The target was the periplasmic heavy metal sensor from a Balneolaceae bacterium.

Target sequence: MKRIAKTSLIVLLAALFSTQIFAQKRGNDDRRGDRNRPDRDRIQLLMNIPAEVRSDIHVSVFDEYLSLTDAQKKELIAVDQTFNTKMSEVRDEKVNRRKKGGMMKDLRDEHQQAIHKVLTKDQYSVYLEKREDIRYDIRQRLMAYSKEEG

Starting minibinder: QNDFGYEFDVLELFQFAIFFEKQDEEGGADDDDDDDDDDDDDDDDEEGLLFYRYARRAARRYLRDLLQ

Predicted complex (target, then binder):
């Protein structure tokens, strides 16, 4: 019952989840009193998703596609935490947009390099190949979490 | 156009969205003040500014898509 042994089953389930199951959950009809401001309230619900929850979702979806070890999961959580912390520090810097953009680019490049170092060569190849599916699944779980909070 | 959108992971897009939303709430160094580059000789290439603008567009599109 190891996740490695279930790779083909997980791919099948992930493909089923890639069919937009959330298409029946209409987020745009559930708030009558704040239709003029639904974007702002919904943005705040999304922005209030805790960093730990976002990282748990990220790592869980990566594990489903890549069969991560426990050590890799912990490393990816730390990679995400470093990225989140440094991005917050850049946001608070009193420098112009050109300098912030360079810092953001460097941090994003560091984040991708760190992910690459955590993964094996074969895992990284699958990650690049399945990146759209992984991105979609993470997005769907983030949306589901924010609706549960609302 | 979404030329670079698929290059960012969701967590990166989410952090960019937080970055730009919290800057807008503080009302401080808002995006279109872009004339604060009086020490512009430090960074001759435009990559920093281009990345900043691209990340902001990608983050706003990401939020718009999530709110659909």
């Amino acid at each position: 019952m190891k996740r490695i042994a279930k790779t083909s089953l997980i791919v099948l389930l992930a493909a089923l989840f890639s069919t937009q199951i959330f298409a029946q959950k209409r987020g745009n009809d559930d708030r009558r009193g704040d239709r003029n401001r639904p974007d702002r309230d919904r943005i705040q619900l999304l922005m209030n998703i805790p960093a730990e929850v976002r990282s748990d979702i990220h790592v869980s979806v990566f594990d489903e596609y890549l069969s991560l070890t426990d050590a890799q999961k912990k490393e990816l959580i730390a990679v995400d935490q470093t990225f989140n912390t440094k991005m917050s520090e850049v946001r608070d810097e009193k420098v112009n947009r050109r300098k912030k953009g360079g810092m953001m680019k460097d941090l994003r490049d560091e984040h991708q390099q760190a992910i690459h170092k955590v993964l094996t060569k074969d895992q990284y190849s699958v990650y690049l190949e399945k990146r759209e599916d992984i991105r979609y699944d993470i997005r769907q779980r983030l949306m589901a979490y924010s609706k549960e909070e609302g | 156009q979404n030329d670079f959108g698929y290059e960012f992971d969701v967590l990166e897009l989410f952090q960019f969205a937080i970055f730009f939303e919290k800057q807008d709430e503080e009302g401080g160094a808002d995006d279109d003040d872009d004339d604060d580059d009086d020490d512009d000789d430090d960074d001759d290439d435009e990559e920093g500014l281009l990345f900043y603008r691209y990340a902001r567009r990608a983050a706003r599109r990401y939020l718009r898509d999530l709110l659909q």

All structures here were computed, and every verdict reflects a predicted interface rather than a measured affinity.

## Round 1

Binder edits Phe14 to Ile, Phe19 to His and Leu66 to Asp: a probable wash for predicted binding, so the starting sequence remained the working design. Phe14 had lain against target Leu46, Met47, Ile49, Arg54 and Leu142, whereas Ile reached only Leu46. His19 kept most of the old ring's neighbours but lost target Val90. Asp66 traded hydrophobic packing for a salt bridge to target Arg139, which may have offset the losses.

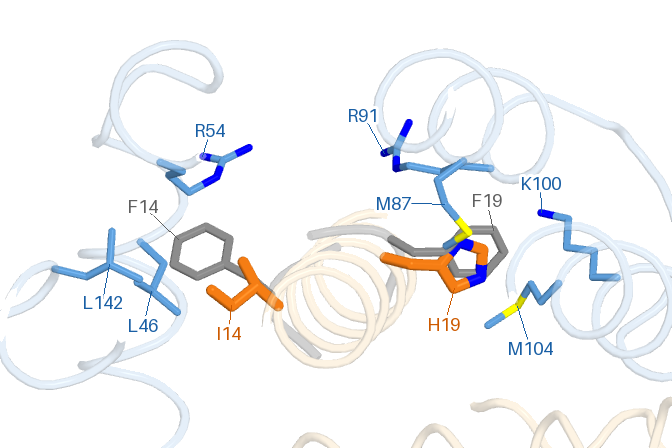
Phe19 to His and Phe14 to Ile (old side chains gray, new orange), with target Leu46, Arg54, Met87 and Arg91 in blue. Dashes in these pictures mark polar contacts in a single prediction; the description keeps to bonds found in a majority of the models.

## Round 2

I'd call Asp43 to Ala, Arg56 to Lys and Leu63 to Met neutral for predicted binding, and they were dropped. Met63 rested on target Met47 just as Leu had. Lys56 no longer sat near the like-charged target Arg97, without evident benefit, and binder position 43 made no lasting contact either way.

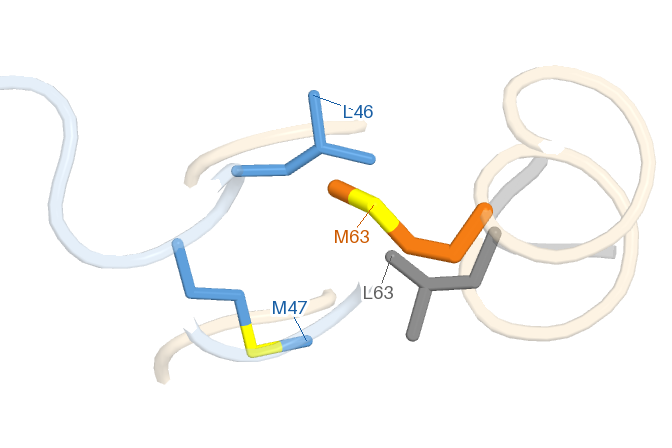
Leu63 to Met beside target Leu46 and Met47.

## Round 3

Modelled with the target, the Asp31 to Trp and Asp39 to Glu variant seemed no different as a binder and was set aside. Both edits lay in the binder's acidic loop. Position 31 exchanged a backbone hydrogen bond with target Arg97 for packing against target Asn96, while position 39 stayed unengaged.

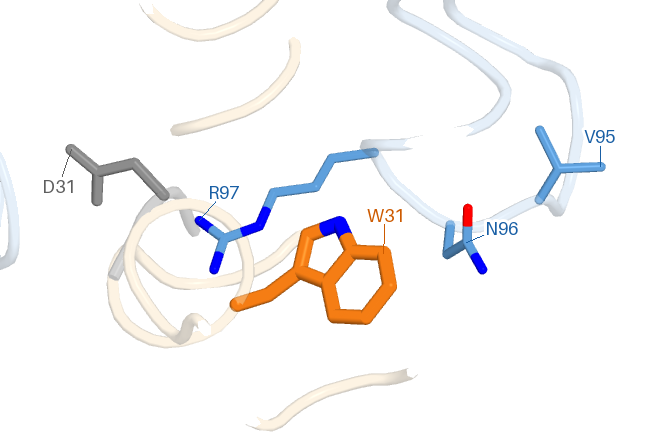
Asp31 to Trp near target Asn96 and Arg97, with the old binder overlaid on the new pose.

## Round 4

Grafting Gln15 to Glu and Asp36 to Glu onto the working design improved its predicted grip, and both were kept. Glu15, on the first helix, preserved Gln's packing against target Phe83, Asn84 and Met87 and added a salt bridge to target Arg54. Putting a charge on a similarly shaped side chain was the likely gain, since loop position 36 had no stable contact, though neither edit was tested alone.

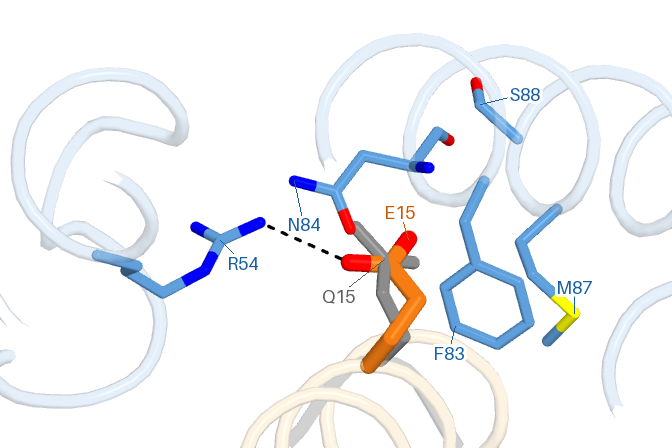
Gln15 to Glu among target Arg54, Phe83, Asn84 and Met87.

## Round 5

Applied to this binder, Gly5 to Phe, Glu12 to Pro and Phe14 to Val were predicted to be severely detrimental and were discarded. Pro12 lost Glu's salt bridge to target Arg108 and hydrogen bonds to target His111 and Gln112. Proline can also strain a helix. Val14 merely grazed the patch Phe had covered, and Phe5's new backbone hydrogen bond to target Arg108 evidently could not compensate.

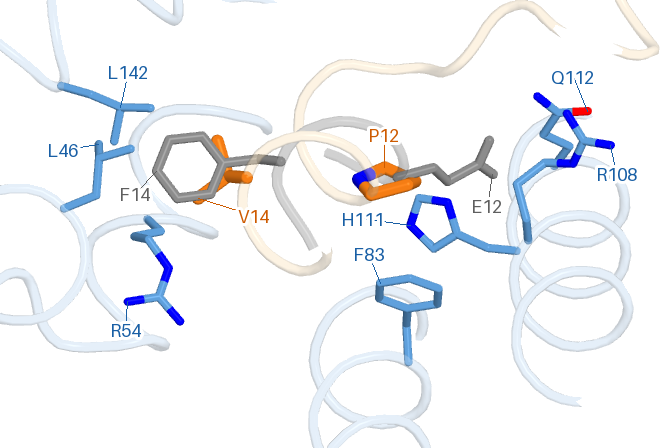
Glu12 to Pro and Phe14 to Val, with target Arg54, Arg108, His111 and Leu142.

## Round 6

Phe4 to Asp, Phe20 to Glu and Glu21 to Arg: a probable major impairment of modelled binding, so none was kept. Glu20 gave up Phe's contact with target Met104, and Arg21 largely withdrew from target Ile43 and Met47. Lost packing on these greasy residues plausibly explained the drop, as binder position 4 had no consistent partner.

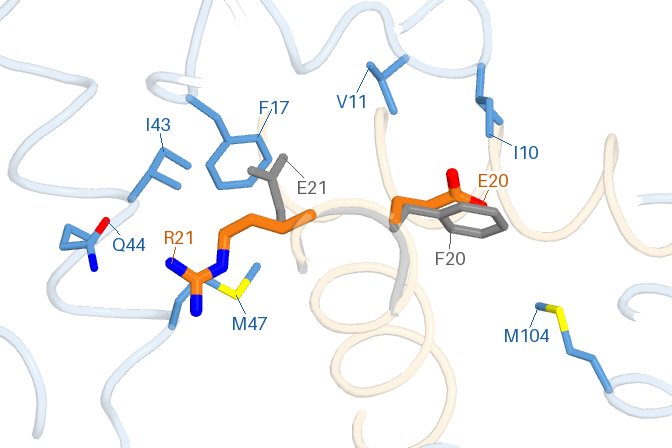
Glu21 to Arg and Phe20 to Glu, with target Ile43, Gln44, Met47 and Met104.

## Round 7

I'd call Val10 to Ala, Glu21 to Tyr and Asp65 to Gln a winner for predicted binding, and all three joined the working design. Tyr21 retained the packing on target Ile43 and Met47 and added a hydrogen bond to target Gln44. A ring with a polar tip probably suited that mixed surface better than a carboxylate. Ala10 still touched target Arg135 and Ile138, and Gln65 settled against target Arg139, which Asp had only brushed. The credit could not be divided.

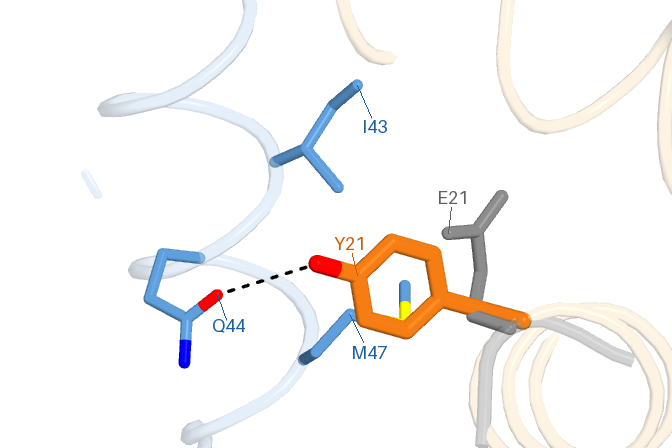
Glu21 to Tyr against target Ile43, Gln44 and Met47.

## Round 8

In the modelled complex, the Leu11 to Glu and Leu50 to Tyr variant seemed to bind no differently and was dropped. Leu11 had nestled against target Arg54, His58 and Asp80. Glu gained a salt bridge to target Arg54 and a hydrogen bond to target Asn84, but repulsion from target Asp80 may have cancelled the benefit. Binder position 50 stayed off the interface.

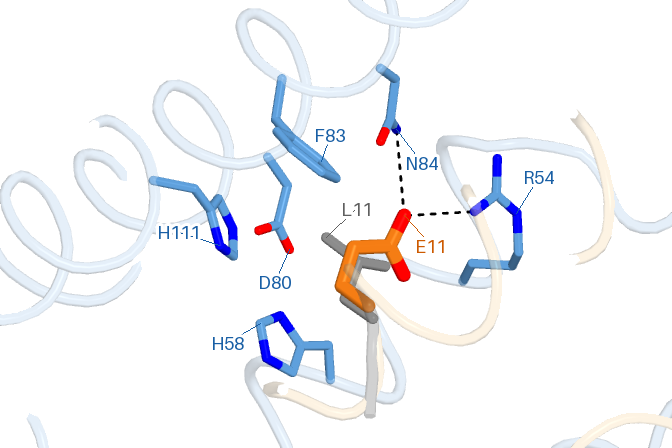
Leu11 to Glu among target Arg54, His58, Asp80 and Asn84.

## Round 9

Adding Tyr6 to Phe, Asp34 to Glu and Asp35 to Glu left the predicted grip unchanged, and the working design stood. Phe6 picked up a hydrogen bond to target Arg135, but through its backbone rather than its ring. The two loop glutamates only skimmed target Arg97.

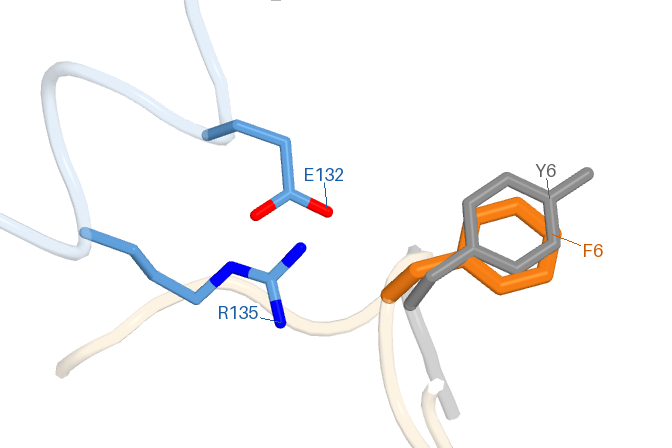
Tyr6 to Phe near target Glu132 and Arg135.

## Round 10

Asp9 to Thr and Phe19 to Leu were predicted to be neutral for binding and were not adopted. Thr9 lost Asp's hydrogen bonds to target His58 and Tyr127, and Leu19 left target Met87, Val90 and Met104, keeping only Arg91. Binder Glu12 also lost its salt bridge. A new one between binder Glu15 and target Arg91 may have compensated.

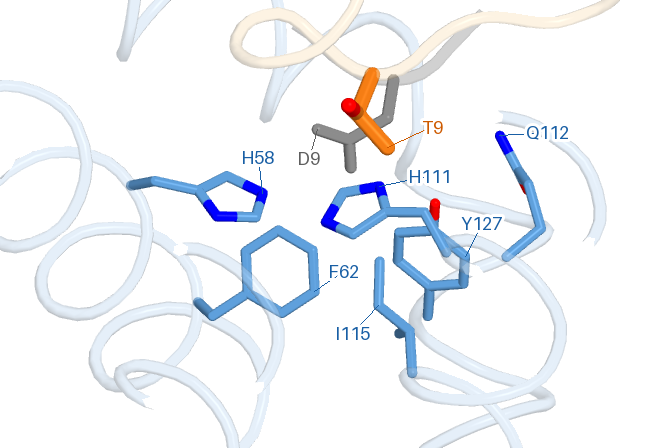
Asp9 to Thr near target His58, Gln112 and Tyr127.

## Round 11

Leu11 to Glu and Lys22 to Gln: probably a wash for modelled binding, so neither stayed. Glu11 again gained polar partners while crowding target Asp80. Gln22 replaced Lys's like-charge encounter with target Arg91 by a hydrogen bond. That looked favorable, and the contacts did not explain the flat result.

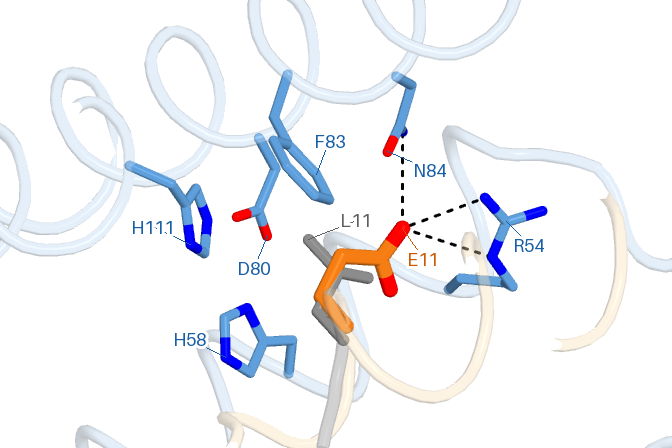
Leu11 to Glu with target Arg54, Asp80 and Asn84.

## Round 12

I'd call Leu11 to Phe, Asp41 to Glu and Glu47 to Lys neutral for predicted binding, and the working design stayed put. Phe11 kept Leu's partners and extended to target Ser55 and Phe83, suggesting room for a ring. Lys47 forfeited a salt bridge to target Lys105, while binder position 41 remained uninvolved.

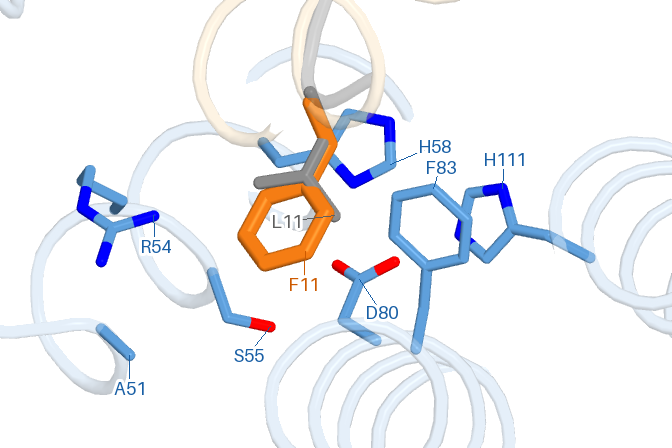
Leu11 to Phe among target Arg54, Ser55, His58 and Phe83.

## Round 13

The Asp9 to Thr and Asp31 to Glu variant seemed no different as a binder in the model and was passed over. Position 31 had no lasting contact. Thr9 again shed Asp's hydrogen bonds, and binder Glu12 again lost its salt bridge to target Arg108, so those links appeared dispensable here.

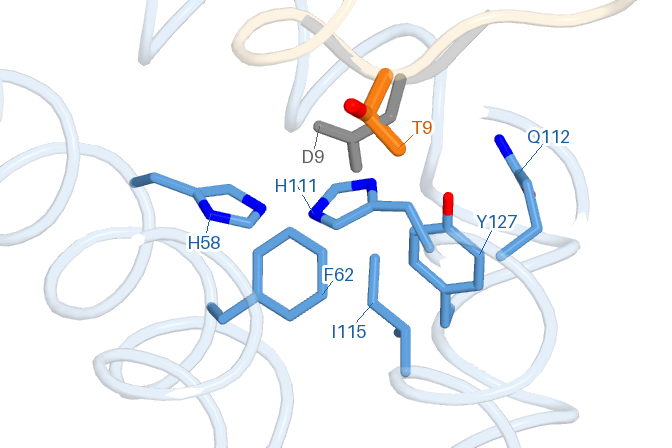
Asp9 to Thr with target His58, His111, Ile115 and Tyr127.

## Round 14

Grafting on Phe14 to Val and Gln23 to Arg loosened the predicted grip, and both were rejected. Val14 held target Leu46 but lost Arg54 and Leu142, while Arg23 gave up Gln's hydrogen bond to target Lys100. Ile14 had been tolerated with similarly sparse contacts in round 1, so position 14 could not take the blame with any certainty.

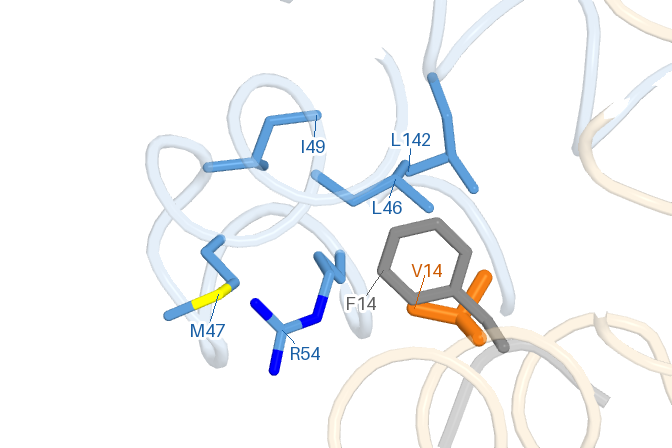
Phe14 to Val facing target Leu46, Arg54 and Leu142.

## Round 15

Applied to the working design, Leu11 to Tyr and Glu26 to Gln were predicted to be neutral and were left out. Like Phe, Tyr11 added packing on target Ser55 and Phe83. Gln26 removed both a salt bridge to target Arg91 and an unfavorable approach to target Asp92, perhaps an even trade.

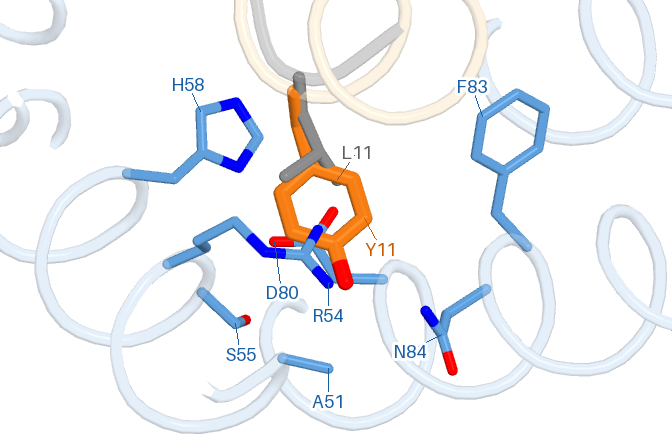
Leu11 to Tyr among target Ser55, His58, Asp80 and Phe83.

## Round 16

Asp9 to Phe, Leu13 to Trp and Glu15 to Phe: a probable steep fall in modelled binding, so all were discarded. Phe15 could not make Glu's salt bridge to target Arg54 or hydrogen bond to target Asn84. Phe9 replaced hydrogen bonds with packing on target Gln112, Ile115 and Tyr127, and Trp13 stayed on target Arg135. The added bulk may have shifted the helix, since binder Leu11 also lost target Arg54 and Asp80.

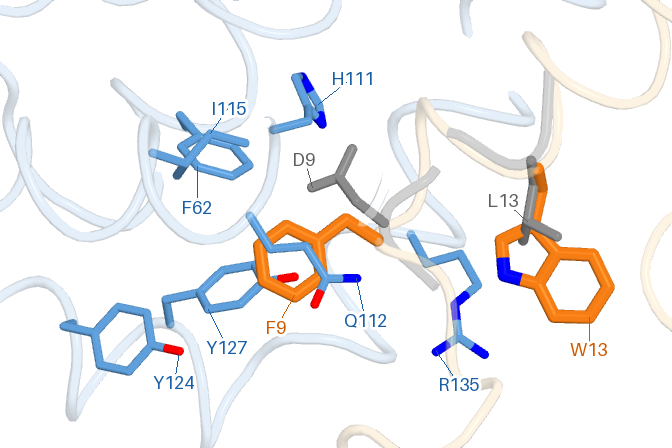
Asp9 to Phe and Leu13 to Trp, with target Gln112, Ile115, Tyr127 and Arg135.

## Round 17

I'd call Ala10 to Gln and Phe51 to Leu a heavy loser for predicted binding, and neither was kept. Gln10 still met target Arg135 and Ile138, and Leu51 still met target Met104 and Lys105, so their contacts did not explain the drop. Possibly position 10, which had accepted Val and Ala, was too tight for Gln, or Leu covered the methionine less well.

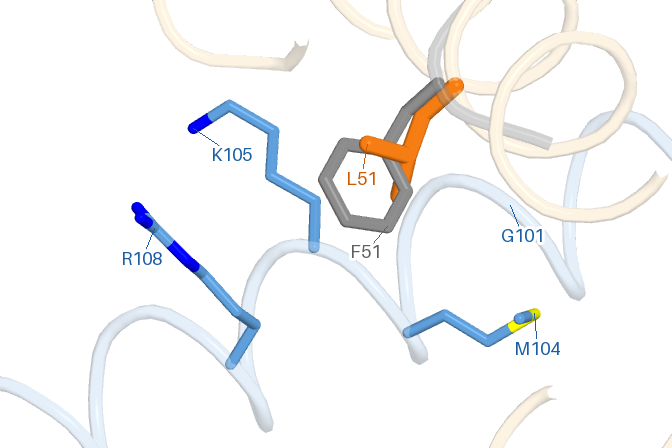
Phe51 to Leu against target Met104 and Lys105.

## Round 18

Modelled in complex, the Leu13 to Arg, Asp34 to Tyr and Leu66 to Ile variant seemed a weaker binder and was dropped. Arg13 placed a positive charge against target Arg135, where Leu had simply packed, making repulsion the likeliest cause. Ile66 swapped target Leu142 for Met143, and Tyr34 scarcely reached target Lys94.

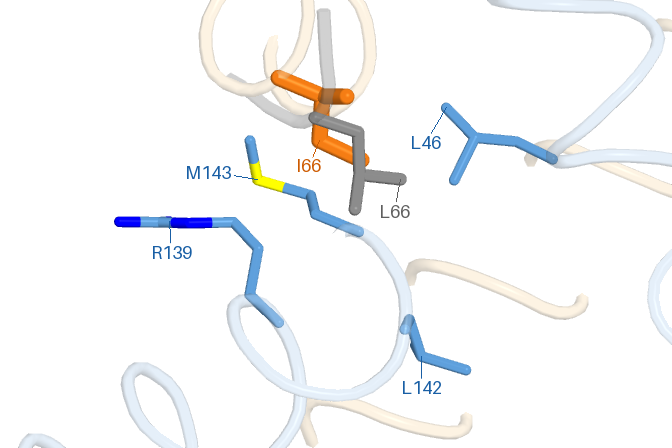
Leu66 to Ile among target Leu46, Arg139, Leu142 and Met143.

## Round 19

Grafting on Tyr6 to His and Glu12 to Ile loosened the predicted grip, so the working design stood. His6 made the same backbone bond as the tolerated Phe6. Ile12 kept packing on target Phe83 and His111 but, like Pro, lost all of Glu's polar links. Since the Arg108 salt bridge had been expendable in rounds 10 and 13, the hydrogen bonds to target His111 and Gln112 may have mattered more.

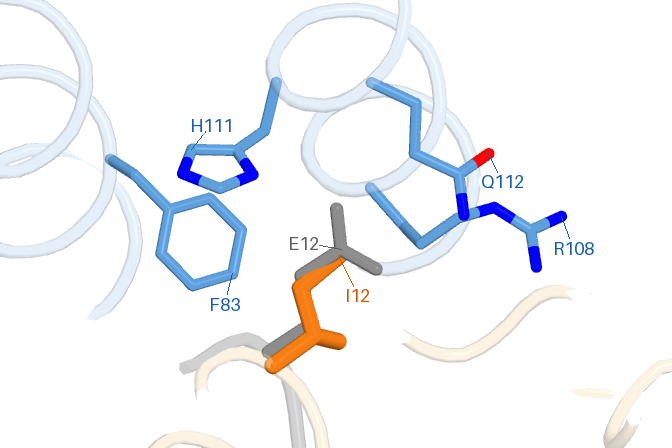
Glu12 to Ile among target Phe83, Arg108, His111 and Gln112.

## The final design

The best design came from round 7 and was predicted to bind better than the start, with a confidently modelled interface. It carried Val10 to Ala, Gln15 to Glu, Glu21 to Tyr, Asp36 to Glu and Asp65 to Gln.

Final sequence: QNDFGYEFDALELFEFAIFFYKQDEEGGADDDDDDEDDDDDDDDDEEGLLFYRYARRAARRYLRQLLQ

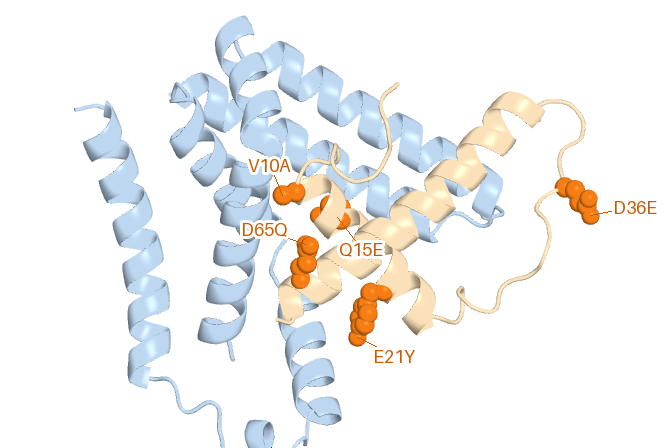
The final complex, with the target pale blue, the binder pale orange and the changed side chains as orange spheres.

## What this target wants

The binder's first helix carried most of the interface. Allowing for edits having come in groups, the predictions favored Glu12 at target Arg108, His111 and Gln112, Glu15 at target Arg54 and Asn84, and Tyr21 at target Ile43, Gln44 and Met47. They also favored keeping Phe20 and the second helix's Phe51 on target Met104, a large hydrophobe at binder position 14, and a small one at position 10. Binder positions 11 and 19 tolerated varied side chains, and the acidic loop seemed to matter little.

The predictions argued against Pro or Ile at binder position 12, Val at 14, Glu at 20, and several bulky rings introduced together at 9, 13 and 15. On this arginine-rich surface, new arginines at binder positions 13, 21 and 23 each came with weaker predicted binding.